The target was the GntR-family DNA-binding transcriptional regulator YhcF from Eubacteriales, or possibly one domain of it.

Target sequence: MIKFNESTPIYMQMIQKIKADIVAGKLKGGEKMLSVREFSESFKVNPNTVQRVFQELEREGITYSQRGIGTFIVDSDELLNQLKNTQAQKYAKRFVDEMTELGMSKEEISKYLIKVLGE

Starting minibinder: SVEEERREAKRLIIEALRLMEERGDVAGARRVIRRLQALSERMRGRISPREDVILATIIYALLDLADLYAQ

A model of the two together, with the target as the first chain:
């Protein structure tokens, strides 16, 4: 079950989870997405919210709809690479920003990473 | 082999961090990060998608740190 936070709209959090799953290989190119109803039940969210998620994913070119059959993840190495780089940049920026917000200097972040990776 | 490449990737990550933190050598660190990027591209398709995105995230974090050191 996905836990949602209060600071970001639920549909945005669902979109980010789906993108993360695609990049991590949990959802594959060409794979059929769960229906709106199946997603709504699985994530315990309003079907209108799921419909908005699917509309946005299709607008971004991440999924396509095949009438009478369902919604599918676009099977493109180029799209996957773009999603990977965008998500990686986002994760990296969040990491550095949050460590800096906690008061860590660039030297402290570097020393911590050396310690963790050198172990 | 992939295992050798994983060890090399770890070595390059640590080298980039040490160049920045211990020597203040941002230009050297950026050169090492470019070598790491090239290695990552060669590993693509032979490591899991999860590992690939983790490595890409580390590379972008190193670039972000290099930018902080360059200020």
């Amino acid at each position: 079950m996905i836990k949602f936070n209060e600071s970001t709209p639920i549909y945005m959090q669902m979109i980010q989870k789906i993108k993360a799953d695609i990049v991590a290989g949990k959802l594959k190119g060409g794979e059929k997405m769960l229906s709106v109803r199946e997603f709504s039940e699985s994530f315990k969210v309003n079907p209108n919210t799921v419909q908005r998620v699917f509309q946005e994913l299709e607008r971004e070119g991440i999924t396509y709809s095949q009438r009478g059959i369902g919604t599918f993840i676009v099977d493109s190495d180029e799209l996957l690479n773009q999603l990977k780089n965008t998500q990686a940049q986002k994760y990296a920026k969040r990491f550095v920003d949050e460590m800096t917000e906690l008061g860590m200097s660039k030297e402290e972040i570097s020393k911590y990473l050396i310690k963790v990776l050198g172990e | 082999s992939v295992e050798e490449e994983r060890r090399e990737a770890k070595r390059l990550i640590i080298e980039a961090l040490r160049l920045m933190e211990e020597r203040g050598d941002v230009a050297g660190a950026r050169r090492v990060i470019r070598r790491l990027q090239a290695l990552s591209e060669r590993m693509r398709g032979r490591i899991s998608p999860r590992e690939d995105v983790i490595l890409a995230t580390i590379i972008y974090a190193l670039l972000d740190l290099a930018d902080l050191y360059a200020q």

All structures and binding outcomes were predictions from modelled complexes, and none was measured.

The first round applied E21Q/P49W/D52W to the starting binder, which served as the reference. Binder E21, on helix 1, had lain against target E107 and S110 and formed a salt bridge with K111. On binder helix 3, P49 had rested on target G25 and D52 had paired with target K84. Predicted engagement of the target waned sharply, and the changes were dropped. No reliable pose emerged. Removing both salt bridges while adding bulky tryptophans may have been too disruptive, although no single change could be blamed.

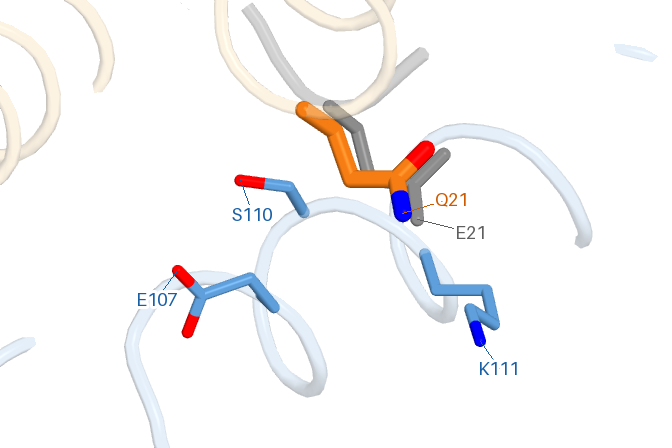
E21Q near target E107, S110 and K111, with the old side chain in gray, the new one in orange and target residues in blue. These views use one predicted model apiece and draw its polar contacts as dashes; the text follows the consensus of the predictions, so the two can differ.

Round 2 tested Y60R/L68E on helix 3. Binder Y60 had covered target A88 and Q89, hydrogen bonding to the latter, while binder L68 had leaned on target K106. Predicted binding strength seemed far lower than for the reference, which was retained. The variant could not be placed with confidence, perhaps because charged groups now stood where an aromatic ring and a nonpolar side chain had met the target.

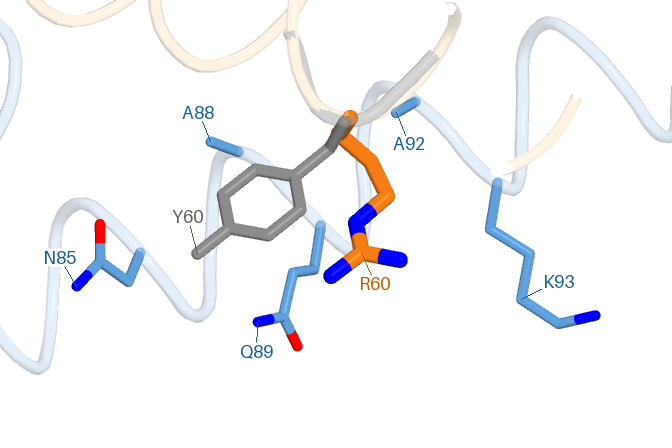
Y60R laid onto the earlier design's pose, beside target N85, A88, Q89, A92 and K93.

In round 3, R18Y replaced a helix 1 arginine that had lain against target I114. The sequence containing it was predicted to bind more loosely and was set aside. The tyrosine only grazed I114, and binder I13 lost its contact with target L117. The rigid ring may have fitted this spot less well than the flexible arginine chain.

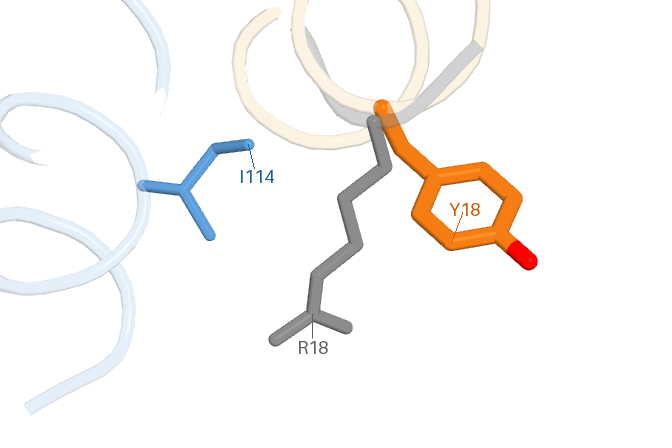
R18Y beside target I114.

Round 4 combined Y60M/A61K/L65S. Binder Y60 had contacted target A88 and Q89, binder A61 had faced target A92, and binder L65 had packed against target K106 and I109. The variant probably bound much worse, by prediction, and was discarded. Its position on the target was uncertain. A lysine may have crowded the space occupied by alanine, and serine offered little of leucine's nonpolar surface, but neither effect was separated from the loss of the tyrosine.

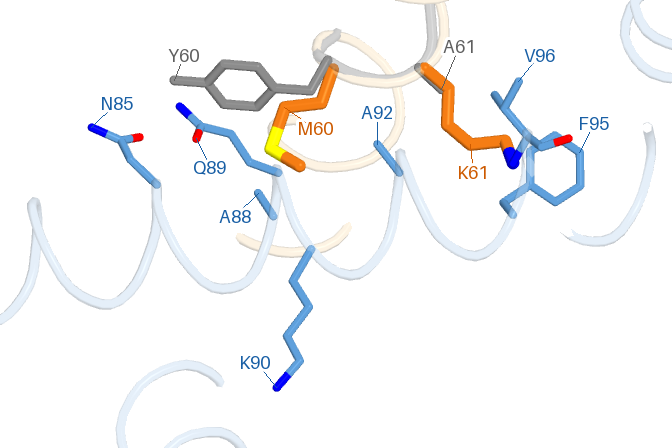
Y60M/A61K laid onto the earlier design's pose, near target residues including A88, Q89, A92, F95 and V96.

Round 5 introduced I14R/V53A. Binder I14 had packed against target L117, and binder V53 against target V23 and K84. With these changes, contact with the target was expected to weaken greatly, so the reference stood. No dependable complex was obtained. Placing a charge against a leucine and shortening the valine plausibly eroded hydrophobic packing on both binding helices.

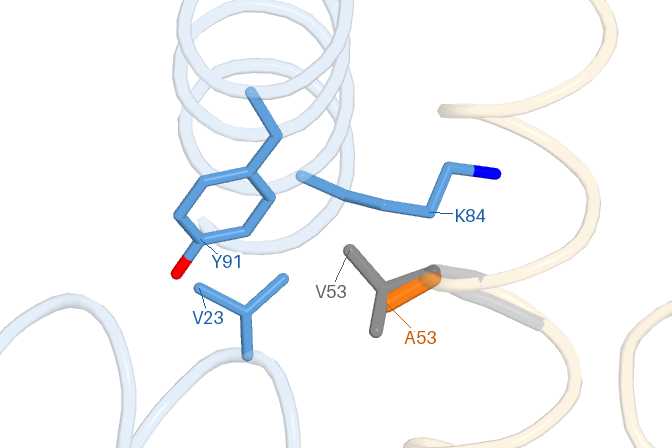
V53A laid onto the earlier design's pose, with target V23, K84 and Y91.

Round 6 paired E21A/Y69F. Binder E21 had its salt bridge to target K111 and lay close to target E107 and S110. Binder Y69 had packed against target K106 and E107, with hydrogen bonds to the K106 backbone and to S110. Predicted binding improved when the pair was introduced, and the variant became the reference. A21 only brushed E107 and S110, while F69 kept the ring's packing without the hydrogen bonds. Those polar interactions may have scarcely repaid the cost of shedding water, or removing a glutamate near target E107 may have helped.

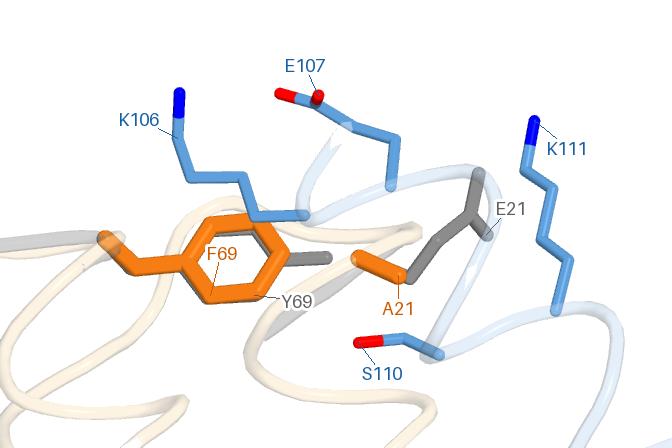
Y69F and E21A with target K106, E107, S110 and K111.

Round 7 tried A56Q/F69Y, changing a binder alanine that had touched target K84 and the phenylalanine lying on target K106 and E107. Predicted engagement persisted essentially unchanged, and the reference was kept. Y69 recovered its hydrogen bonds, while Q56 barely reached target N85 and A88. Binder R44 gained a hydrogen bond to target N85 and binder V53 met target Y91, but contacts with target V23 and G25 disappeared. The hydroxyl at position 69 thus appeared to offer no clear advantage, unless Q56 masked one.

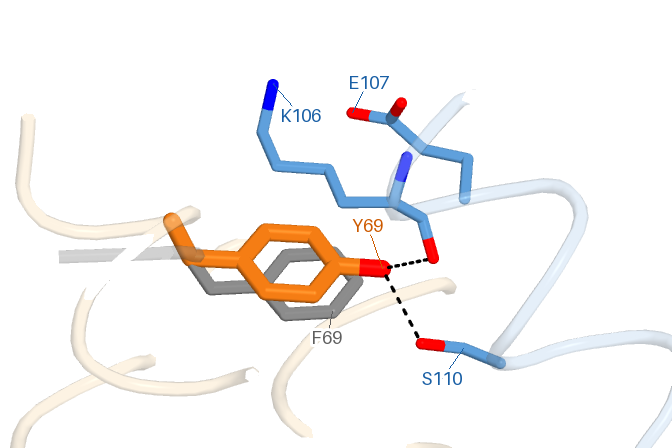
F69Y with target K106, E107 and S110.

Round 8 made the changes L17T/L65N/L68N. Binder L17 had nestled among target S110, L113 and I114, while binder L65 and L68 had contacted target I109 and K106, respectively. Computed binding strength seemed far below that of the reference, and the variant was abandoned. No convincing pose was found. Smaller polar residues probably could not replace the leucines against this largely nonpolar surface, and they also favor helices less.

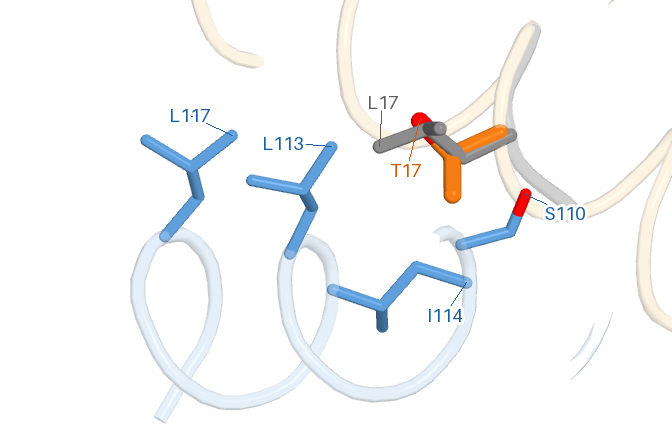
L17T laid onto the earlier design's pose, among target S110, L113, I114 and L117.

Round 9 tested L68R alone, at a leucine whose contact had been with target K106. The resulting sequence bound more tightly in the prediction and became the reference. R68 packed against target V96 and K106, formed a salt bridge with D97 and hydrogen bonded to T100. Elsewhere, binder R44 paired with target D77 and binder D64 touched target V96. Arginine seemed to suit this setting because its long stem preserved packing while its charged tip reached polar partners beyond leucine's range.

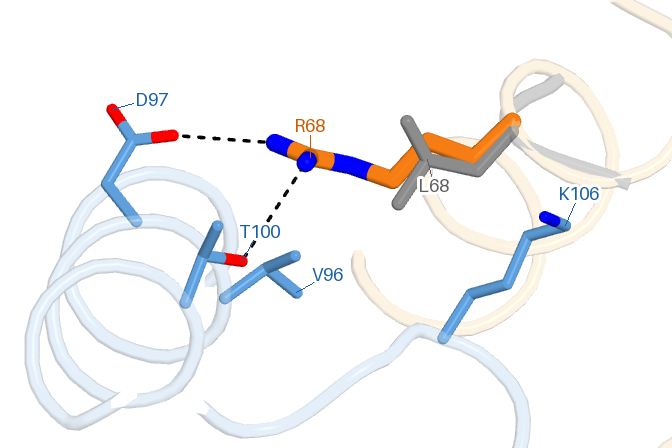
L68R with target V96, D97, T100 and K106.

Round 10 examined P49Y, replacing the proline that had rested on target G25 near the start of helix 3. According to the prediction, this variant probably bound much worse, and it was not kept. The tyrosine packed against target V23 and hydrogen bonded to the backbone of target L80, but the salt bridge between binder R44 and target D77 was lost. The large ring may have unsettled this end of the interface, where a compact proline fitted and could help initiate the helix.

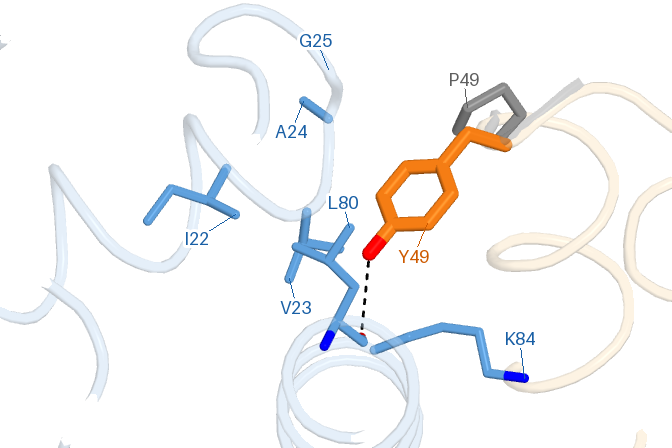
P49Y near target residues including V23, G25, L80 and K84.

In round 11, D52Q altered the binder aspartate that had packed against target K84 and formed a salt bridge with it. Once it was applied, contact with the target was expected to weaken severely, so D52 was retained. Glutamine still touched K84 and hydrogen bonded to it, but binder R44 lost target D77 and binder P49 left target G25. A neutral hydrogen bond was apparently a poor substitute for the charge pair, which may also have held the neighboring contacts in place.

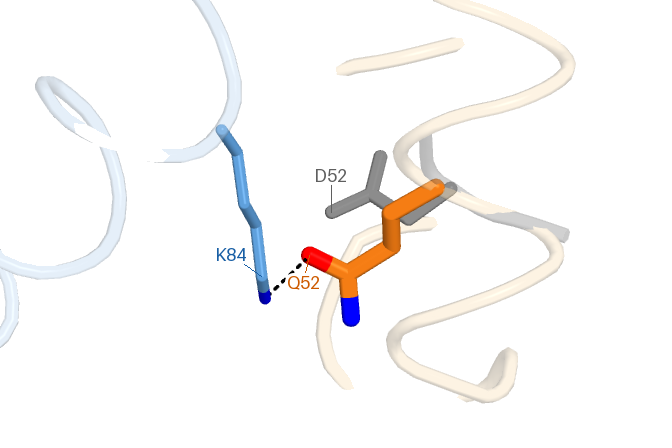
D52Q beside target K84.

Round 12 brought together S48P/I58L/D64F. Neither binder S48, in the loop before helix 3, nor binder I58, within that helix, had touched the target consistently, whereas binder D64 had lain against target V96. Introducing the changes improved predicted binding, and all were carried into a new reference. F64 spread across target Q89, A92 and K93, P48 and L58 made no lasting target contact, and binder R18 lost its contact with target I114. The ring's broad nonpolar face offered a plausible explanation, although the other changes could have helped by stabilizing the binder's fold.

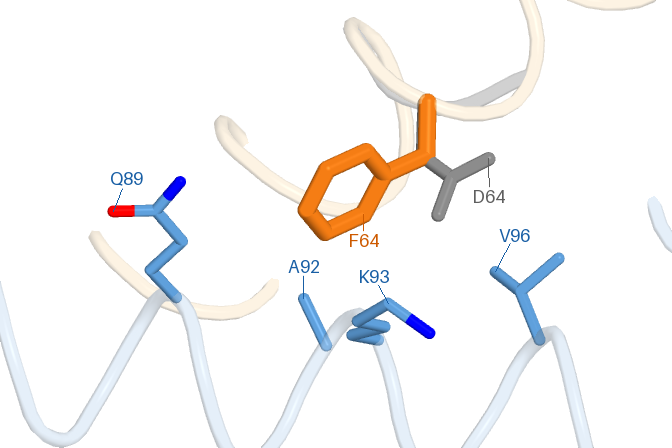
D64F with target Q89, A92, K93 and V96.

Round 13 tested Y60T/R68S. Binder Y60 had covered target N85, A88 and Q89, and binder R68 had engaged target V96, D97, T100 and K106. Modelled engagement waned steeply, and the pair was rejected. T60 touched target A88, Q89 and A92 but not N85, and S68 kept only K106. Binder R44 also lost target D77 and N81. Helix 1 regained contacts with target I114 and L117, but these apparently could not offset the shorter side chains on helix 3.

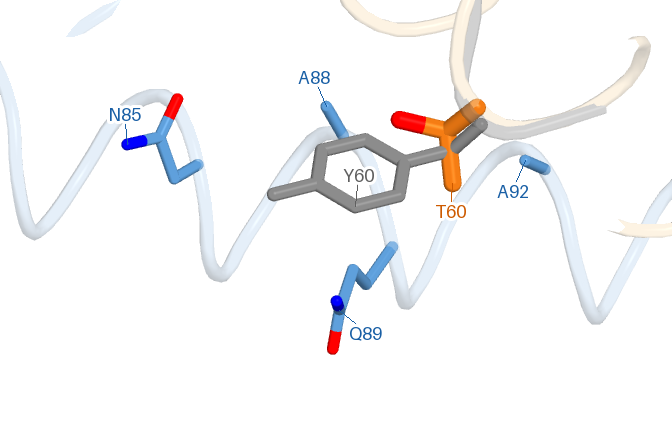
Y60T with target N85, A88, Q89 and A92.

Round 14 introduced L65F/F69P. Binder L65 had packed against target K106 and I109, and binder F69 against target K106 and E107. Predicted binding strength seemed much lower than for the reference, which stayed in place. F65 additionally reached target V96 and L113, but P69 made no sustained contact. Binder R68 lost its bonds to target D97 and T100, and binder I13 left target L117. Proline may have distorted the end of the helix, though crowding by F65 could not be excluded.

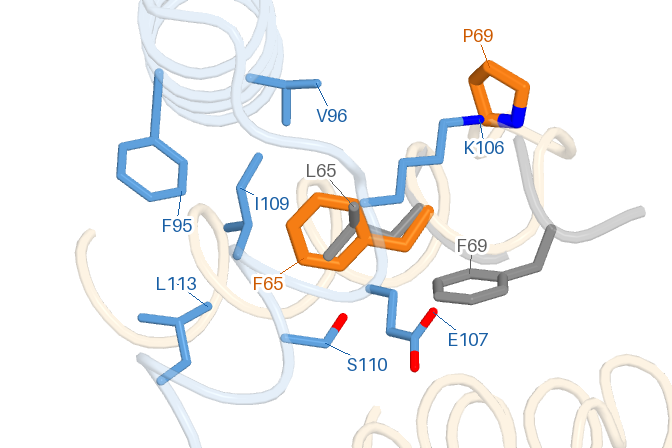
L65F/F69P near target residues including V96, K106, E107, I109 and L113.

Round 15 made the reversion R68L, removing the arginine that had packed against target V96 and K106 and bonded to D97 and T100. The sequence was predicted to bind with about the same tightness, and R68 was kept. Leucine touched only target K106. The contacts did not explain why losing so much cost so little. Arginine's advantage in round 9 may have depended on its surroundings, which now included binder F64.

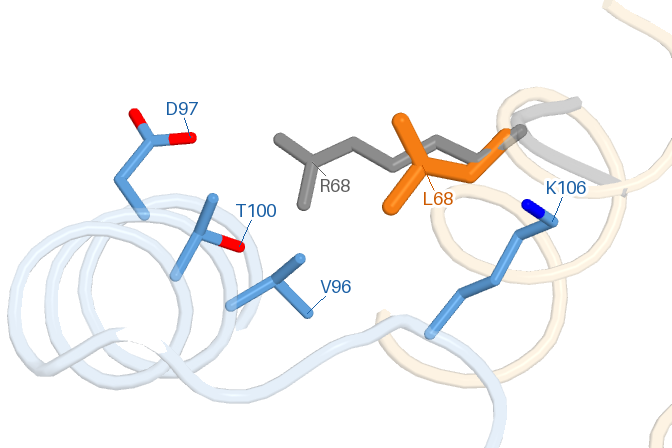
R68L with target V96, D97, T100 and K106.

Round 16 applied V53A/F64A. Binder V53 had sat against target V23, K84 and Y91, and binder F64 against target Q89, A92 and K93. In the prediction, the variant probably bound far worse, and it was discarded. A53 only skimmed target V23, K84 and A88, and A64 scarcely met target V96. Binder A56 gained contact with target K84, but the alanines presumably left too much space unfilled. As in round 5, the share due to V53A was not isolated.

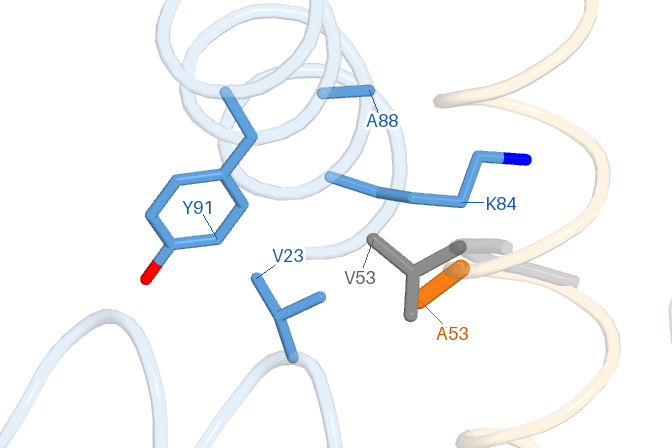
V53A with target V23, K84, A88 and Y91.

Round 17 tested R68H, again replacing the arginine that spanned target V96, D97, T100 and K106. With this change, contact with the target was expected to weaken, and the reference was retained. Histidine found no stable partner, although binder R18 returned to target I114. Since leucine had been tolerated without polar bonds, the likelier shortcoming was that histidine also failed to pack against target K106.

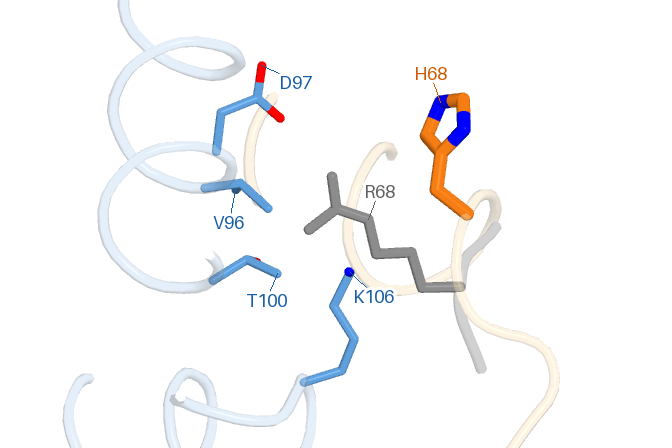
R68H with target V96, D97, T100 and K106.

The best design overall was the reference established in round 12, carrying E21A/S48P/I58L/D64F/L68R/Y69F. It was predicted to bind far better than the starting binder, with a confidently modelled interface.

Final minibinder: SVEEERREAKRLIIEALRLMAERGDVAGARRVIRRLQALSERMRGRIPPREDVILATLIYALLFLADRFAQ

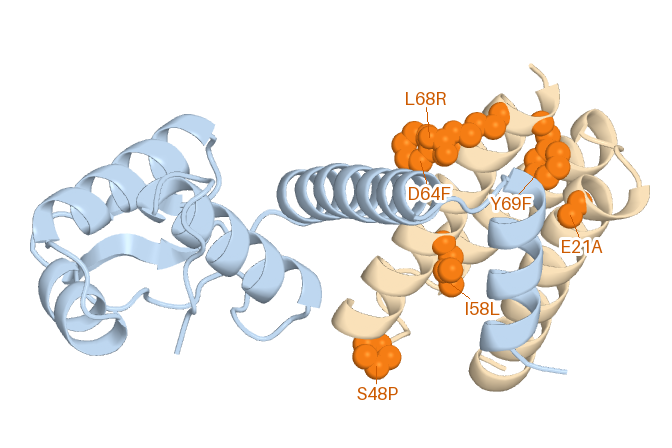
The whole final complex, with the target in pale blue, the binder in pale orange and the side chains that differ from the start as orange spheres.

Taken together, the predictions favored a largely nonpolar binding face with a few well-placed charges. On binder helix 1, I13, I14 and L17 covered the target patch formed by L113, I114 and L117. Helix 3 carried most of the interface, with V53 against target V23 and Y91, T57 against A88, Y91 and A92, and L65 against K106 and I109. The favored designs placed aromatic rings at binder positions 60 and 64, over target N85 to K93, and at 69, over target K106 and E107, where the hydroxyl seemed dispensable. Most of these preferences rested on combined changes.

Single changes gave firmer support for a compact proline at binder position 49, beside target G25, and a negative charge at 52, opposite target K84. Position 68 favored a side chain with enough nonpolar surface to lie against target K106, either leucine or an arginine that also reached D97 and T100. The salt bridge from binder E21 to target K111 appeared unnecessary. The predictions argued against tyrosine at binder positions 18 and 49, histidine at 68 and neutralizing D52, and, less directly, against proline at the end of helix 3 or small or polar replacements for the hydrophobic and aromatic side chains facing the target.